Side-chain replacements in a nanobody designed against a barrier-to-autointegration factor-like protein

The target is a barrier-to-autointegration factor-like protein from Cololabis saira, or possibly one domain of it, with the sequence: MADDTKKHRAFVAELMWSKPVTALPGIGEKKLGKNLRTQGFTRASAVLGHFVQMGRDPEKFKKWLKDDIRAKIHQADLCTRALVEWCDAFL

The starting nanobody, numbered sequentially along its chain like the target, is: QVQLQESGGGLVQAGGSLRLSCAASGRTSNIYTYGWFRQAPGKEREFVAAVDTVGDRTYNADSVKGRFTISRDNAKNTVSLQMNSLKPEDTAVYYCAAARSLRIEEEYYAYWGQGTQVTVSS

The predicted pose of the binder on its target:
Amino acid sequence: MADDTKKHRAFVAELMWSKPVTALPGIGEKKLGKNLRTQGFTRASAVLGHFVQMGRDPEKFKKWLKDDIRAKIHQADLCTRALVEWCDAFL
Amino acid sequence: QVQLQESGGGLVQAGGSLRLSCAASGRTSNIYTYGWFRQAPGKEREFVAAVDTVGDRTYNADSVKGRFTISRDNAKNTVSLQMNSLKPEDTAVYYCAAARSLRIEEEYYAYWGQGTQVTVSS
């Protein structure tokens, strides 16, 4: 399991380009990455797009991660915080 | 876009407690930080406490650590400040503030309430 602090810093430090969903903090390859791809989300940018479409609302986005992607609370918090911080830096 | 209304201020004896409340309304879905600031007569406004809306992480100024607790009720769109062991130097107008950033520094808060007076008598 990767260091969440290191992964977080790497994600928010640069433009997203074509990074896979597993570049998102809290999103590992075996469970959440697979679930996201099954739902049609293969790139981190597509997940960001979904977050933006939800009005950048942390509660709506975390609920979607927990309910549809089956993230645990901590995993949803990590992903959401990274997207909020990325948006603050680049949008 | 966001309106903040403080309540719960008043007069209290030193050593006593007060609970301030801040009701948020309007476009609150992308508010990421709520904060409390205070300003005593003749002094600059200073940071008291903040809470984020992603994971409810809290932050306190050193002068109030152990005595004040910030909390949030997401369902009611309210932020509270529980103030215990009050001292005369806590006398100030207390302001609720909100930011569309996870940063807690004063310059990031775009929305401010009107303030509520807290007076702590000896």

All structures and effects on binding described here are computational predictions, not measurements.

Candidate 1 carries N30L + L102Y, and the predicted outcome is a large loss of affinity against the starting design. In CDR1, N30 only grazes target G55 and R56, while L102 in CDR3 rests on target V84. The candidate has no reliable binding pose, so its new contacts are unknown. Tyrosine may be too bulky for the site on V84, or leucine may be poorly suited to the polar loop.

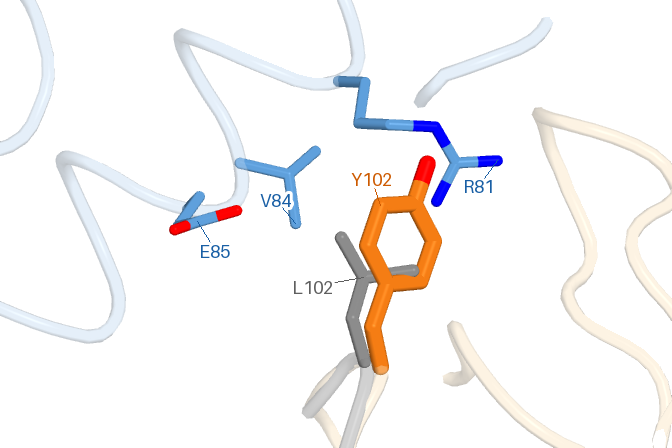
L102Y near target R81, V84 and E85, overlaid on the earlier pose, with the old side chain gray, the new one orange and target residues blue. Throughout, dashed lines are the polar contacts of just the one model drawn; the discussion ignores those that don't recur across predictions.

For candidate 2, S29K + D52G, modelling suggests much poorer binding. Binder S29 lies against target D57, and D52 in CDR2 forms a salt bridge with target R81. Lysine could in principle pair with D57, but glycine cannot keep the bridge, and no dependable pose emerges. Losing that charge pair is a plausible cause, although the lysine may contribute.

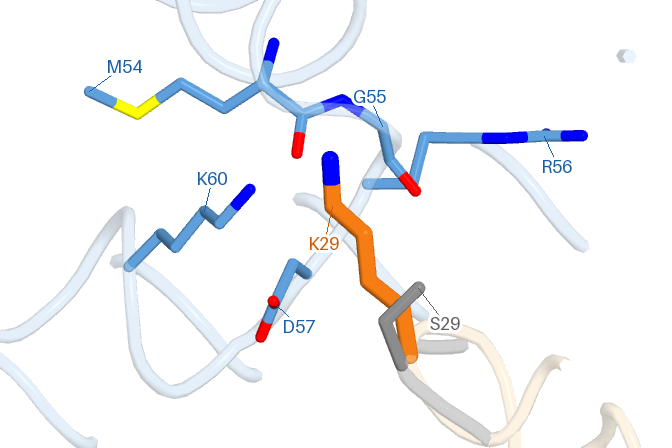
S29K beside target G55, R56 and D57, overlaid on the earlier pose.

With S29L + Y32F, candidate 3 is expected to bind far less readily. Y32 in CDR1 hydrogen-bonds to the backbone of target R56 and packs against target P58 and V84. Phenylalanine keeps the ring but lacks the hydroxyl, while leucine puts a larger, nonpolar group beside the target's charged D57. Either could cost a polar interaction, and the model cannot place the binder with confidence.

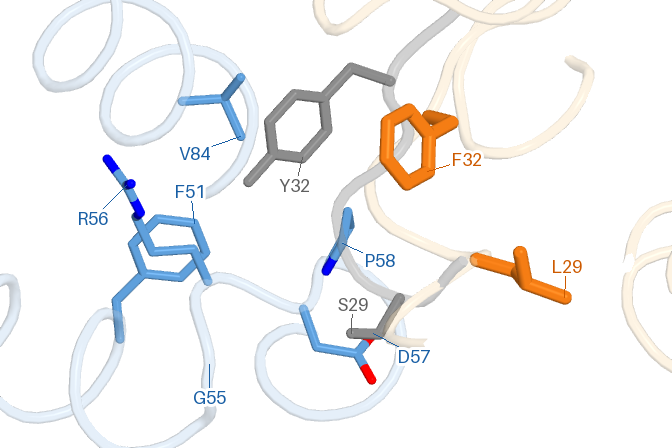
Y32F and S29L near target R56, D57, P58 and V84, overlaid on the earlier pose.

Candidate 4 combines D52Y + S101R + R103Y, with a steep predicted drop in affinity. In the starting design, D52 pairs with target R81, S101 in CDR3 hydrogen-bonds to target D88, and R103 brushes that same aspartate. Arginine at 101 looks complementary to D88, but it arrives as two other charges are removed, including the partner of R81. No convincing complex results, and the effects cannot be separated.

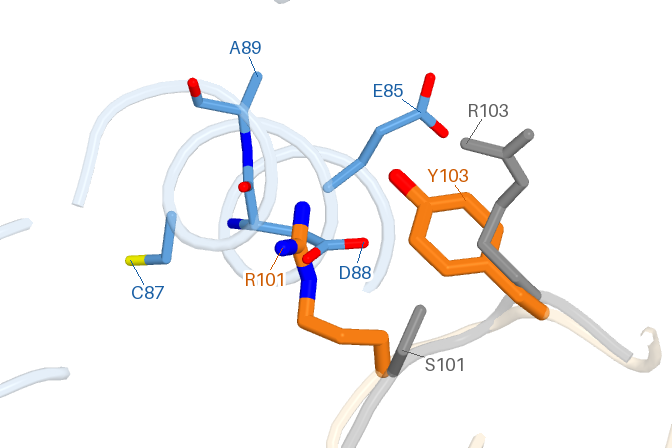
R103Y and S101R near target E85 and D88, overlaid on the earlier pose.

For candidate 5, Y32F + R57V, the prediction is much weaker binding. Binder R57 in CDR2 lies against target R81 despite their shared positive charge. Valine would remove that repulsion, but is probably too short to keep the packing. The hydroxyl of Y32 is also missing again, and the pose is left unresolved.

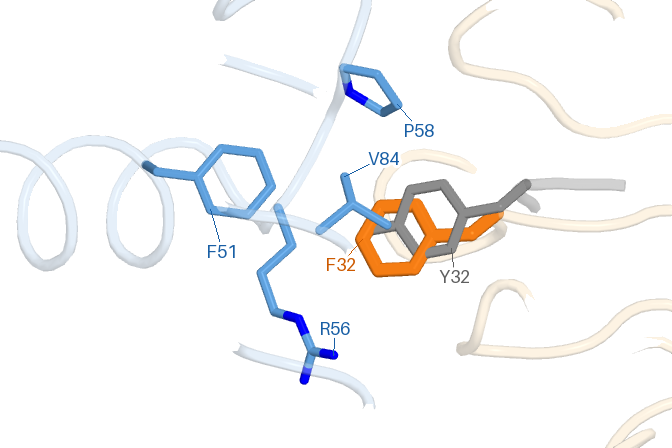
Y32F among target F51, R56, P58 and V84.

Given N30W + R57W, candidate 6 is predicted to bind far less readily. Tryptophans replace the binder's light touch on target G55 and R56 and its contact with target R81. An indole ring can stack favorably on arginine, yet no trustworthy pose appears. One or both rings may be too large for these sites.

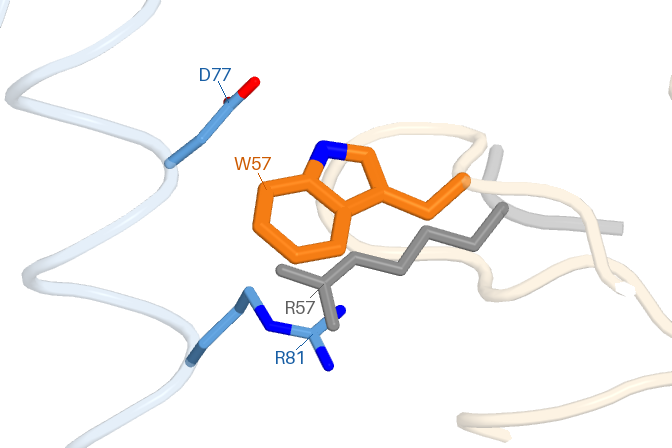
R57W near target D77 and R81.

Candidate 7 introduces V54E + R57E, and the computed result is a large loss of affinity. V54 in CDR2 nestles against target P58, T80 and R81, and its backbone hydrogen-bonds to target K62. Glutamate at 57 might attract R81, but glutamate at 54 puts a charge where a compact hydrophobic group fits. The cost of partly burying that charge could explain why no firm pose is found.

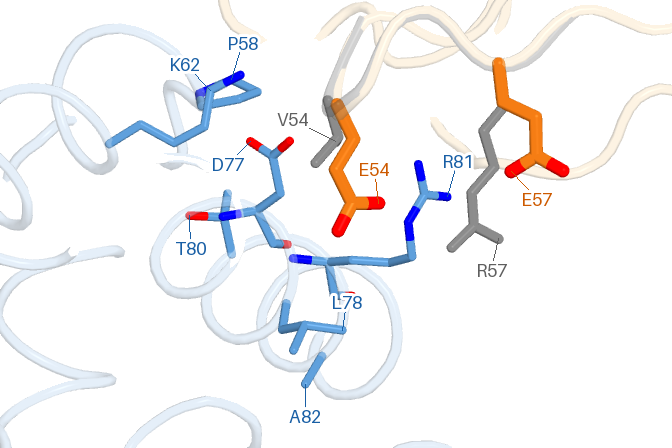
V54E and R57E near target P58, K62, T80 and R81, overlaid on the earlier pose.

For candidate 8, S29R + R57E + L102K, the model predicts much poorer binding. On paper, arginine at 29 complements target D57 and glutamate at 57 complements target R81. Lysine at 102, however, replaces the leucine that covers the target's nonpolar V84. The binding arrangement is uncertain, suggesting that opposite charges alone do not secure this interface.

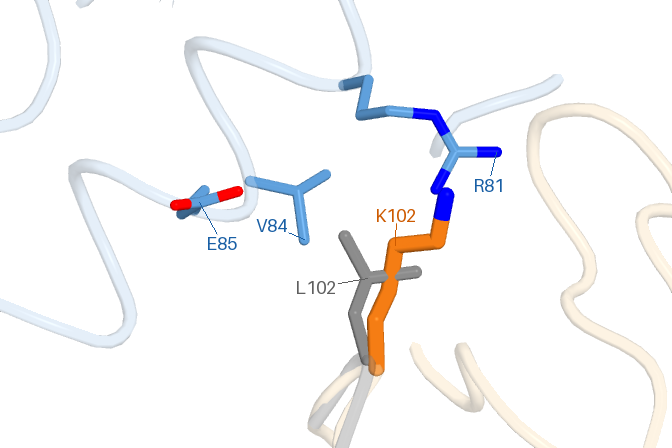
L102K near target R81, V84 and E85, overlaid on the earlier pose.

With V54W + L102M, candidate 9 is modelled as binding far less readily. Both positions stay hydrophobic, but their shapes change. Tryptophan is much larger than the valine lodged among target P58, T80 and R81, and methionine is more flexible than the leucine on target V84. No credible pose is obtained, perhaps because fit matters here as well as hydrophobicity.

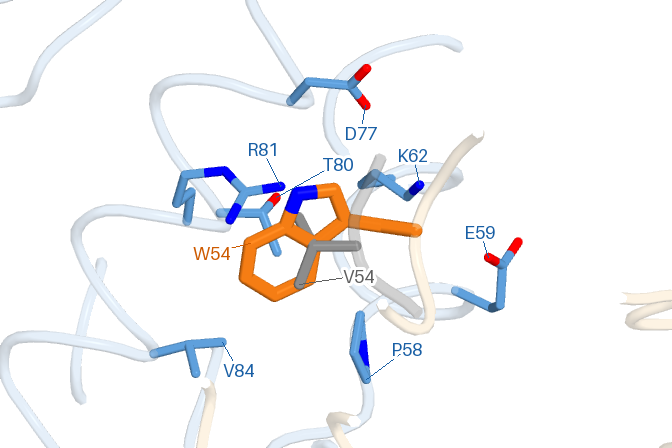
V54W among target P58, K62, T80 and R81, overlaid on the earlier pose.

Candidate 10 pairs G55I + S101W and shows a severe predicted loss of affinity. Binder G55 in CDR2 only skims target D77 and R81, and a branched isoleucine could crowd them or strain the loop. Tryptophan at 101 removes the serine hydroxyl that bonds to target D88. Without a reliable pose, both explanations remain tentative.

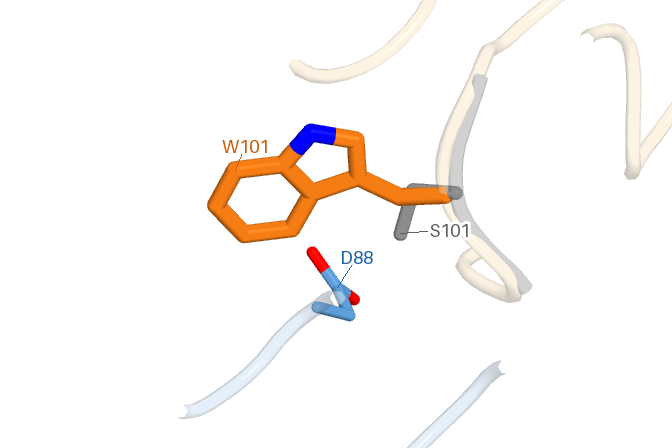
S101W beside target D88, overlaid on the earlier pose.

For candidate 11, Y32F + G55R + S101K, the computed structures suggest much poorer binding. The binder's new arginine and lysine could reach toward target D77 and D88, although the arginine would also approach target R81. Meanwhile, the hydroxyls that bond to target R56 and D88 are both gone. The model settles on no clear complex.

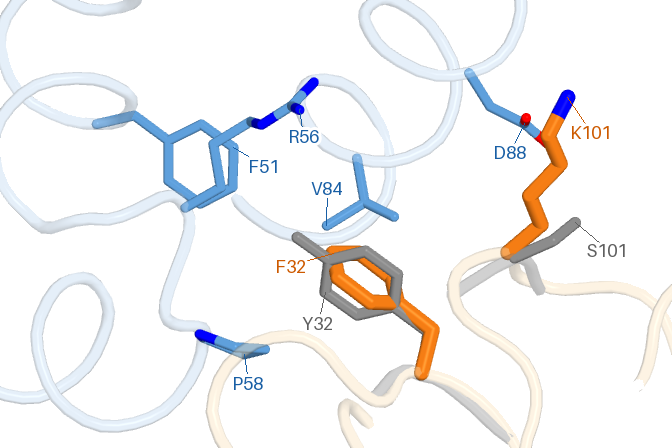
Y32F and S101K with target R56, P58, V84 and D88, overlaid on the earlier pose.

Carrying Y32S + G55D + R57F, candidate 12 is expected to bind far less readily. Serine at 32 gives up the ring that covers target P58 and V84, and is probably too short to reach the backbone of target R56. Aspartate at 55 brings a like charge near target D77, and phenylalanine alters the contact with target R81. The pose is again doubtful, and the starting sequence remains the best design so far.

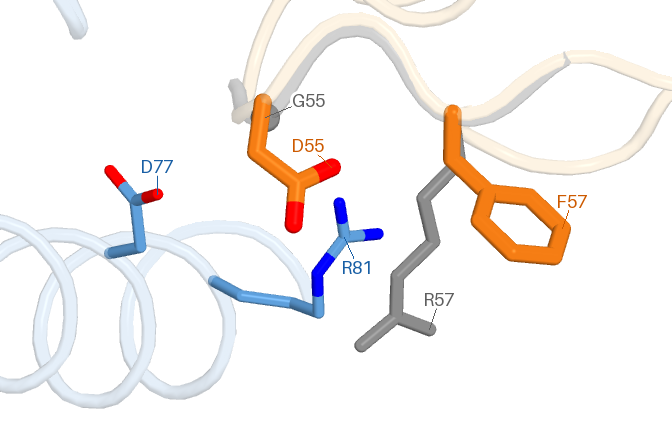
G55D and R57F near target D77 and R81, overlaid on the earlier pose.

Candidate 13 carries S29T + G55S, and the predicted outcome is a gain of affinity. Threonine keeps the binder's contact with target D57, adding only a methyl group. Serine at 55 now packs against target D77, which glycine hardly reached, and binder L102 gains a contact with target R81. Small polar side chains seem to fill these spaces without disrupting them, though neither replacement is tested alone. Both are carried forward as the best design so far.

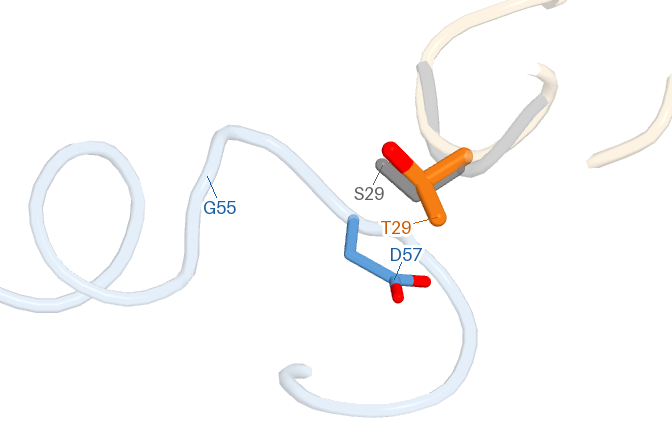
S29T beside target G55 and D57.

Adding N30Q + Y59D to that design gives candidate 14, for which modelling suggests better binding. Asparagine at 30 only grazes the target loop, whereas glutamine hydrogen-bonds to the backbone of target G55 and packs against target R56. One more methylene apparently brings the amide within reach, providing a bond that leucine could not. In CDR2, Y59 lightly touches target R81 and the new aspartate has no persistent contact, so its contribution is unclear. Both replacements are kept.

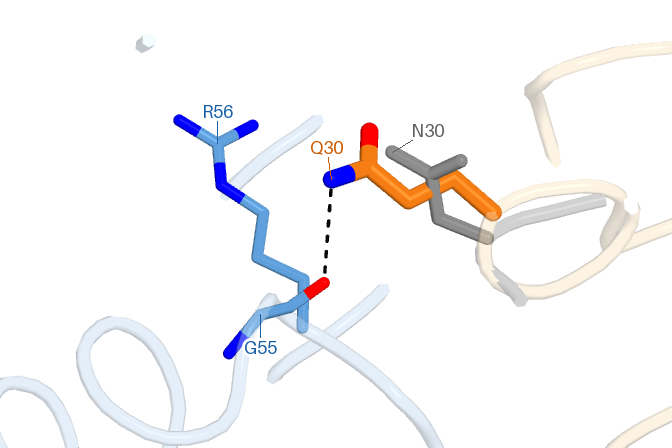
N30Q beside target G55 and R56.

With D52N + S101W, candidate 15 is predicted to bind far less readily than candidate 14. Asparagine resembles aspartate in shape but cannot form the salt bridge with target R81, and tryptophan again removes the serine that bonds to target D88. No dependable pose remains. Since S101W also appears in candidate 10, the loss cannot be assigned to the missing charge alone. Candidate 14 stays the best design so far.

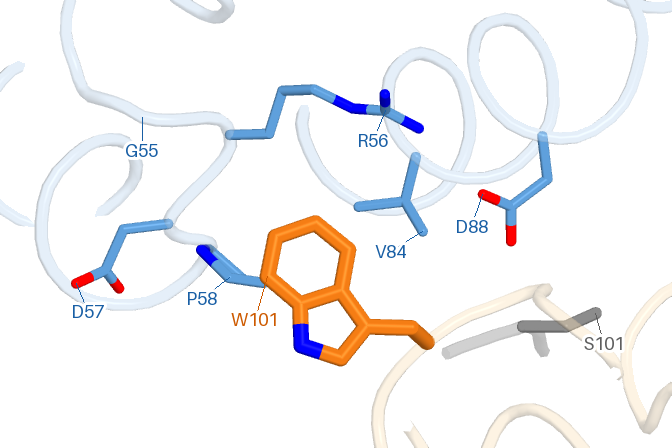
S101W with target R56, P58, V84 and D88.

Candidate 16 adds E106R + Y108R + A110G to candidate 14, with a computed gain of affinity. None of these CDR3 positions previously holds a lasting contact. R108 now forms a salt bridge with target D88, while R106 and G110 still make no steady contact, and binder D52 gains packing against target M1. The new bridge is the likeliest explanation, as it adds a partner for D88 without displacing S101, although changes in loop shape or charge may also help. All three replacements are kept.

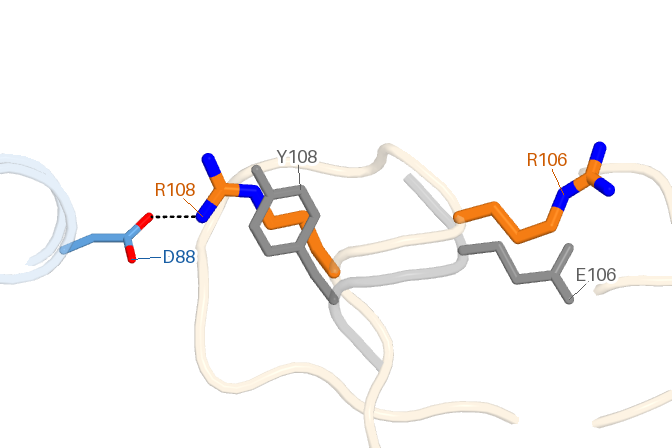
Y108R and E106R with target D88.

Candidate 16 is the best design overall, carrying S29T + N30Q + G55S + Y59D + E106R + Y108R + A110G. It is predicted to bind far better than the starting design, with moderate confidence in the interface. Its sequence is: QVQLQESGGGLVQAGGSLRLSCAASGRTTQIYTYGWFRQAPGKEREFVAAVDTVSDRTDNADSVKGRFTISRDNAKNTVSLQMNSLKPEDTAVYYCAAARSLRIERERYGYWGQGTQVTVSS

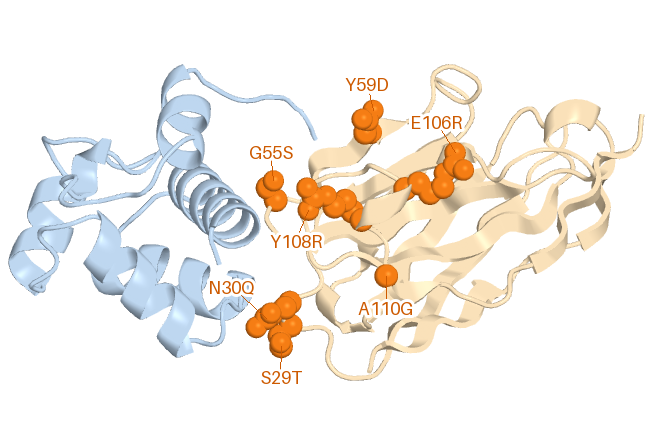
The final complex, with the target pale blue, the binder pale orange and side chains that differ from the start as orange spheres.

The predictions favor a binder that keeps closely fitted packing on target P58, T80, R81 and V84, supplied here by tyrosine at 32, valine at 54 and leucine at 102. Around this core, they favor aspartate at 52 to pair with target R81, and serine at 101 with arginine at 108 to engage target D88. The target loop from G55 to D57 suits neutral polar groups: threonine at 29, glutamine at 30 and the hydroxyl of Y32. A small serine at 55 suits target D77, and binder D52, D59 and I104 add packing against target M1.

The predictions argue against adding bulk or charge at binder positions 54 and 102, removing the acid at 52 or the hydroxyls at 32 and 101, and placing large side chains at 29 or 55. Binder R57 also appears best left in place, since every candidate replacing it fares much worse despite the like charge it brings to target R81. These cautions are provisional, because each comes from combined replacements with no reliable pose. Overall, the modelled interface favors preserving the central contacts and adding polar ones at their edges.